User: The target is a bacterial ABM domain-containing protein.

Target sequence: MSSPVIVIAQLEAKPEFAPQFRAALDPLIAATLQEAGCLRYQLHQDLDNPHGWMLYEVWESDAALTAHQGQPHFTKFVTTAEPWFAGSTIRRYQPLDA

Starting minibinder: SSDELRRKALVAILIMTIATLRRYVEERGSEKAEELLREAREAKERASEMSVEDLSSIAMSLLERAENA

In silico complex, binder last:
Amino acid sequence: MSSPVIVIAQLEAKPEFAPQFRAALDPLIAATLQEAGCLRYQLHQDLDNPHGWMLYEVWESDAALTAHQGQPHFTKFVTTAEPWFAGSTIRRYQPLDA
Amino acid sequence: SSDELRRKALVAILIMTIATLRRYVEERGSEKAEELLREAREAKERASEMSVEDLSSIAMSLLERAENA
Repeated sequence: MSSPVIVIAQLEAKPEFAPQFRAALDPLIAATLQEAGCLRYQLHQDLDNPHGWMLYEVWESDAALTAHQGQPHFTKFVTTAEPWFAGSTIRRYQPLDA
Repeated sequence: SSDELRRKALVAILIMTIATLRRYVEERGSEKAEELLREAREAKERASEMSVEDLSSIAMSLLERAENA
């Protein structure tokens, strides 16, 4: 018995690298949307911080999220963007029954 | 190989953990976050010298502790 996992990833780039950071998100998103366990992967612009973004993610299971974190496109993004990060926060949520 | 891919994924998790901890140190001045940041950087630097099992244990522990820092 598995349940979906919701992820909120808040990402911020150093101002001088924001264009590169933003551009690198495109291939990450495109490849992630092809993963069988990815139900949603949507990028949002922080309205108060032009160098900040939020990814709203829905994974069919915890195993699907774990598989995503092992994908080459995930690893490539993180290692490429490493010097560009100003900061990040990543939180995971379990949907509640209503 | 499976181990090579897992090692790369664990290193990526450490990178994200470091980014989070730097944010906490910068915003909060947290001594706990500073200690965790040193641990995460050391783990990342020595990742190729560790077994995947040991690296996984350390990376997951740091991730969890960073969420509560």

Reply: All structures and outcomes here are model predictions, untested by experiment.

User: The first mutant of the binder has arginine in place of Lys8, threonine in place of Ala12 and glutamate in place of Asn68.

Reply: Ala12 rests on target Phe74 and Val78, Lys8 grazes target Thr75, and Asn68 has no lasting contact. The mutant ranks worse than the start and has no reliable pose. Threonine may crowd that hydrophobic patch.

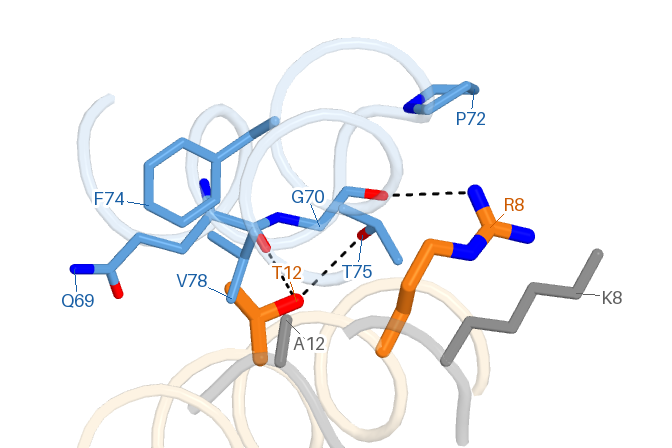
Threonine in place of Ala12 and arginine in place of Lys8 near target Phe74, Thr75 and Val78, with old side chains gray, new ones orange and target residues blue. The close-ups each come from a single predicted structure, whose polar contacts are dashed; some don't hold up in repeat predictions, and the text doesn't count them.

User: What about glutamate in place of Arg23 and glutamine in place of Glu67?

Reply: The originals form salt bridges with target Glu12 and Arg92, respectively. The pair is computed to be unfavorable. No clear pose emerges, plausibly because both charge pairs are removed and Glu23 would face another acid.

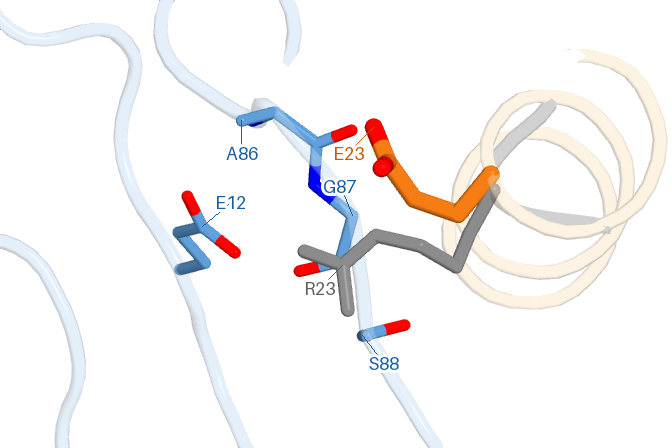
Glutamate in place of Arg23, overlaid on the earlier pose near target Glu12.

User: And lysine in place of Arg23, with aspartate in place of Tyr24?

Reply: Arg23 meets target Glu12 and Gly87, while Tyr24 brushes target Thr89 and Arg91. This mutant is less likely to bind, by the model, and its placement is uncertain. Lysine keeps the charge, so suspicion falls on the aspartate.

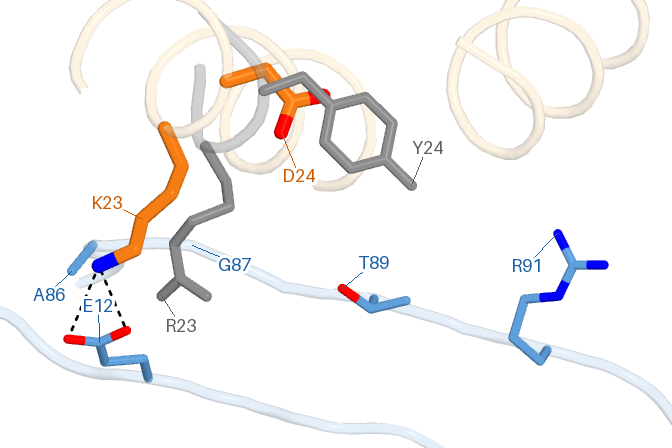
Lysine in place of Arg23 and aspartate in place of Tyr24, near target Glu12 and Arg91.

User: Methionine in place of Leu5 and glutamate in place of Arg41?

Reply: Neither original steadily touches the target. The mutant ranks better and becomes the current lead. The new residues make no steady contact either, and binder Arg22 loses its hydrogen bond to the backbone of target Phe85, so the contacts leave the gain unexplained.

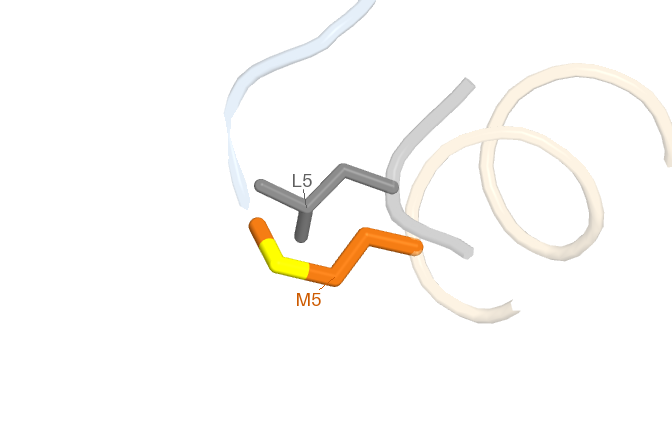
Methionine in place of Leu5, with no target residue nearby.

User: Glutamine in place of Lys8, arginine in place of Ala12 and histidine in place of Ile15?

Reply: Along the target's helix, Lys8 skims Thr75, Ala12 meets Thr75 and Val78, and Ile15 lies against Val78, Thr79 and Glu82. The combination is predicted to be very damaging. It yields no dependable pose; bulky polar groups probably fit poorly around target Val78.

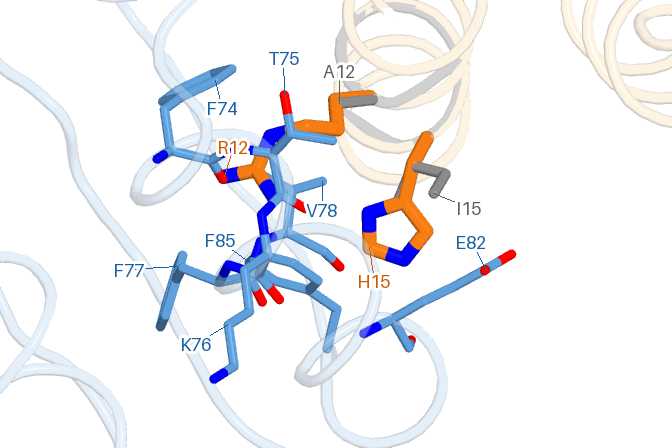
Arginine in place of Ala12 and histidine in place of Ile15, overlaid on the earlier pose near target Val78.

User: How about glycine in place of Ala9, lysine in place of Arg23 and arginine in place of Glu34?

Reply: Ala9 lightly touches target Gln69, Gly70 and Thr75, Arg23 pairs with target Glu12, and Glu34 has no steady partner. The set is computed to be favorable and joins the current lead. Lys23 loses the salt bridge but stays against target Gly87. Binder Lys8 now presses on target Thr75, and binder Ile13 on target Gln69 and Phe74, perhaps because glycine allows a closer approach.

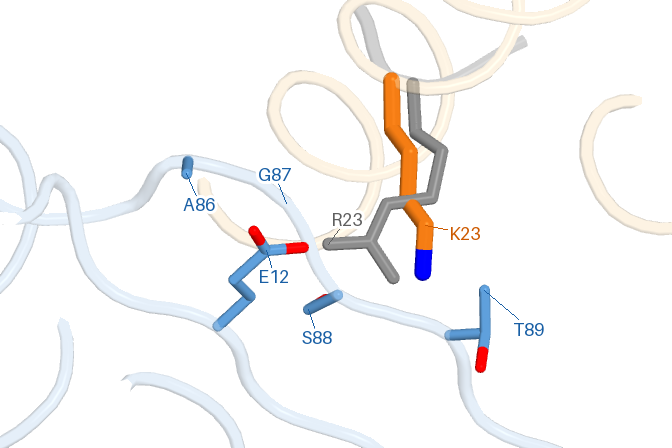
Lysine in place of Arg23, near target Glu12 and Gly87.

User: Histidine in place of Ala12, isoleucine in place of Ala19 and aspartate in place of Thr20?

Reply: Ala12 nestles against target Phe74, Thr75 and Val78, and Ala19 against target Phe85 and Gly87. Thr20 hydrogen-bonds to target Ser88. The mutant ranks far worse, with no trustworthy pose. Crowding by histidine or disrupted hydrogen bonding could be responsible.

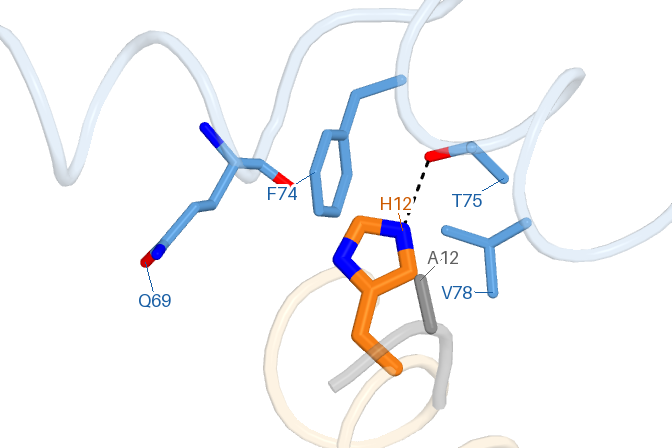
Histidine in place of Ala12, near target Phe74 and Val78.

User: Tyrosine in place of Ala12, with threonine in place of Ile15?

Reply: Both originals touch target Val78 and its helical neighbors. By the model, this mutant is much less likely to bind. Its pose is unresolved; tyrosine probably needs too much room, while threonine offers less hydrophobic surface.

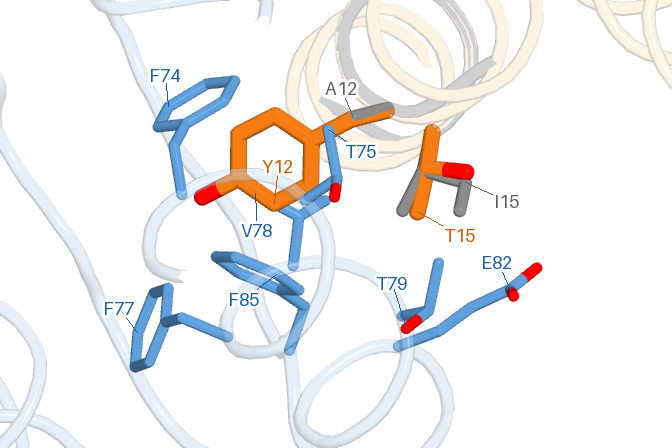
Tyrosine in place of Ala12 and threonine in place of Ile15, overlaid on the earlier pose near target Val78.

User: What of leucine in place of Ala19, alanine in place of Val25 and aspartate in place of Glu67?

Reply: Ala19 contacts target Phe85 and Gly87, Val25 lacks a steady contact, and Glu67 now pairs with target Arg91. These edits are predicted to be advantageous and are carried forward. Leu19 meets target Phe85 and Ser88, Asp67 pairs with target Arg92, and binder Thr20 gains a hydrogen bond to the backbone of target Ile90. Some packing on the target's helix is lost, but leucine may compensate by filling space beside the strand.

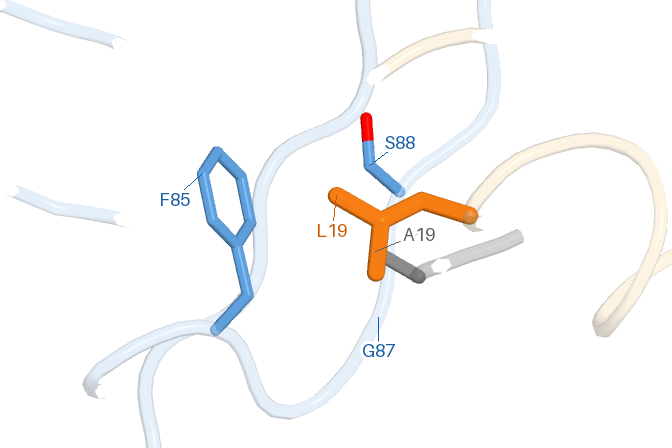
Leucine in place of Ala19, near target Phe85 and Ser88.

User: Valine in place of each of Ala12, Ile13 and Ile15?

Reply: Ala12 sits on target Phe74, Thr75 and Val78, Ile13 on target Gln69, and Ile15 on target Val78 and Glu82. The mutant is computed to be strongly unfavorable and cannot be placed reliably. All three stay hydrophobic, suggesting that shape matters too.

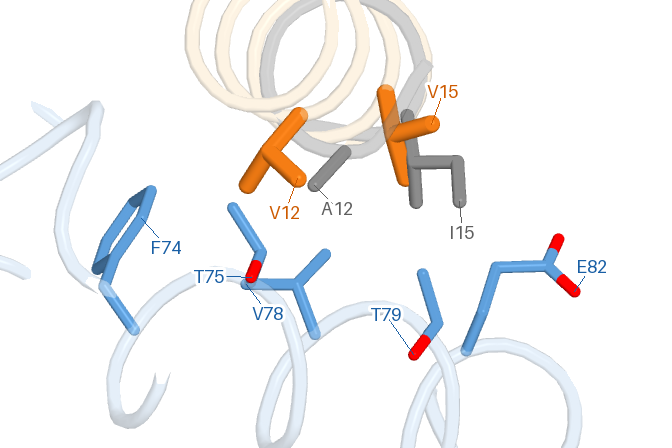
Valine in place of Ala12 and Ile15, near target Phe74, Val78 and Glu82.

User: Tyrosine in place of Asp67, alone?

Reply: Asp67 forms a salt bridge with target Arg92. The mutant is more likely to bind, by the model, and becomes the current lead. Tyr67 lies against that arginine and hydrogen-bonds to target Gln69, while binder Glu64 takes over the bridge. The ring apparently adds contacts without sacrificing charge pairing.

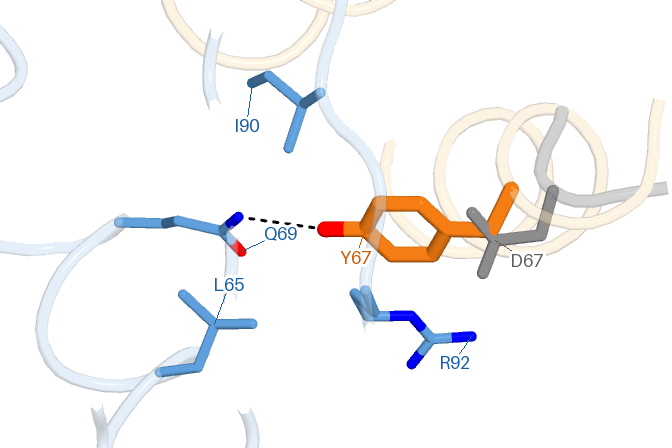
Tyrosine in place of Asp67, near target Gln69 and Arg92.

User: Tyrosine in place of both Ala12 and Leu19, plus arginine in place of Tyr24?

Reply: Ala12 faces the target's Phe74 patch, Leu19 touches target Phe85 and Ser88, and Tyr24 skims target Thr89 through Arg91. This ranks far worse. No convincing pose appears, possibly because two new rings overfill the interface.

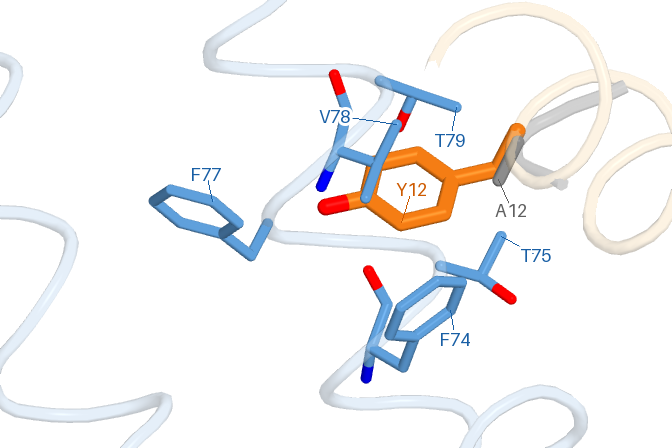
Tyrosine in place of Ala12, overlaid on the earlier pose near target Phe74 and Val78.

User: Aspartate in place of Lys8, alanine in place of Leu19 and glutamate in place of Ser61?

Reply: Lys8 grazes target Thr75 and Thr79, Leu19 spans target Phe85 and Ser88, and Ser61 has no regular partner. The set is predicted to be highly damaging. Ala19 reaches only target Phe85. Binder Thr20 loses its hold on the backbone of target Ser88 and Ile90, though it gains another hydrogen bond to that serine. Leucine may help seat the binder along this strand.

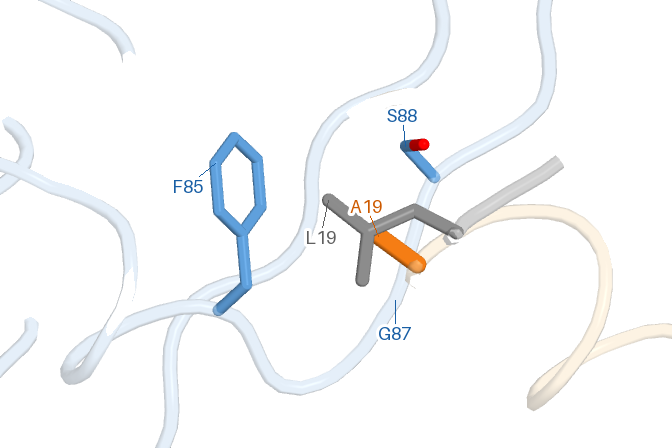
Alanine in place of Leu19, near target Phe85 and Ser88.

User: Methionine in place of Leu19 and glutamate in place of Arg28?

Reply: Leu19 leans on target Phe85 and Ser88, and Arg28 lies near the like-charged target Arg91. The mutant ranks worse. Methionine keeps both partners and the like-charge pairing disappears, so the contacts offer no explanation.

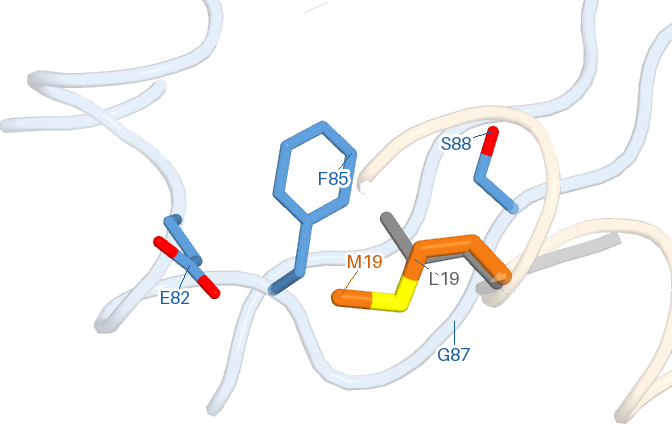
Methionine in place of Leu19, near target Phe85 and Ser88.

User: Threonine in place of Ala12, arginine in place of Tyr24 and isoleucine in place of Glu39?

Reply: Ala12 touches target Phe74, Thr75 and Val78, Tyr24 brushes the target's strand, and Glu39 makes no lasting contact. The result is computed to be very unfavorable. Thr12 keeps alanine's partners, but Arg24 sits near target Arg91, and binder Leu19 and Thr20 lose strand contacts. Repulsion or extra bulk may shift the binder.

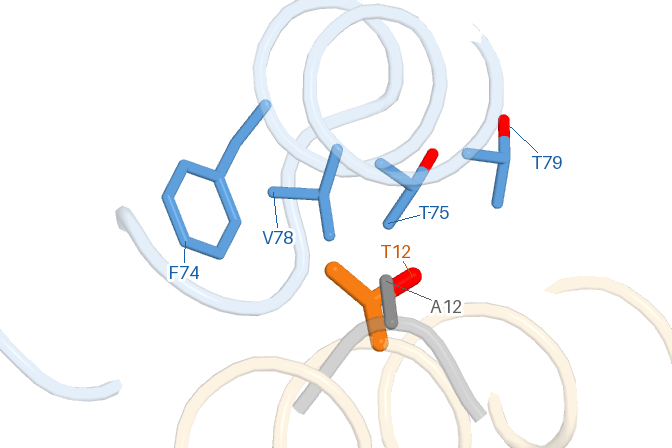
Threonine in place of Ala12, near target Phe74, Thr75 and Val78.

User: Arginine in place of both Ile13 and Met16, with glutamate in place of Lys44?

Reply: Ile13 meets target Gln69, Met16 sits among target Val78, Phe85 and Ile90, and Lys44 pairs with target Glu82. The mutant ranks far worse and lacks a reliable pose. Likely causes are a charge entering a hydrophobic cluster and a salt bridge turning repulsive.

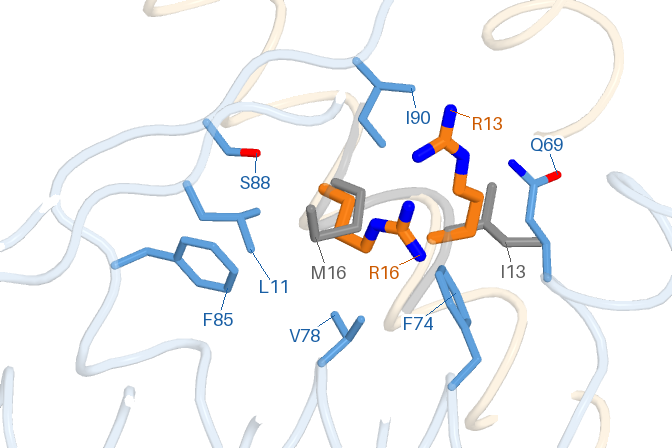
Arginine in place of Ile13 and Met16, overlaid on the earlier pose near target Gln69, Phe85 and Ile90.

User: Which design is best overall?

Reply: The current lead, carrying Met5, Gly9, Leu19, Lys23, Ala25, Arg34, Glu41 and Tyr67, ranks far better than the start and has a confidently predicted interface.

Its sequence: SSDEMRRKGLVAILIMTILTLRKYAEERGSEKARELLREAEEAKERASEMSVEDLSSIAMSLLERAYNA

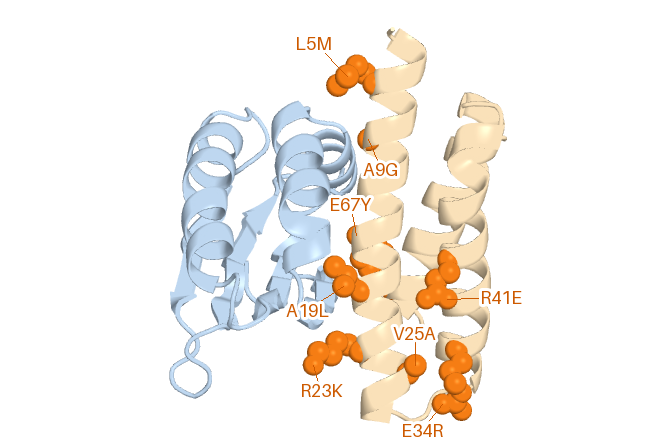
The final complex, with the target pale blue, the binder pale orange and changed side chains as orange spheres.

User: What does this target want from a binder?

Reply: The predictions favor a helix with small Ala12 against target Phe74, Thr75 and Val78, then hydrophobic Ile15, Met16 and Leu19 across target Val78, Phe85 and Ile90, and Thr20 hydrogen-bonding to the target's strand. Around that core, they favor binder Lys44 and Glu64 opposite target Glu82 and Arg92, respectively, and binder Tyr67 reaching target Gln69 and Arg92.

They argue against enlarging binder position 12, shortening 15, charging 16 or 24, and replacing leucine at 19. Those warnings are inferred from combined edits; only the benefit of Tyr67 is isolated.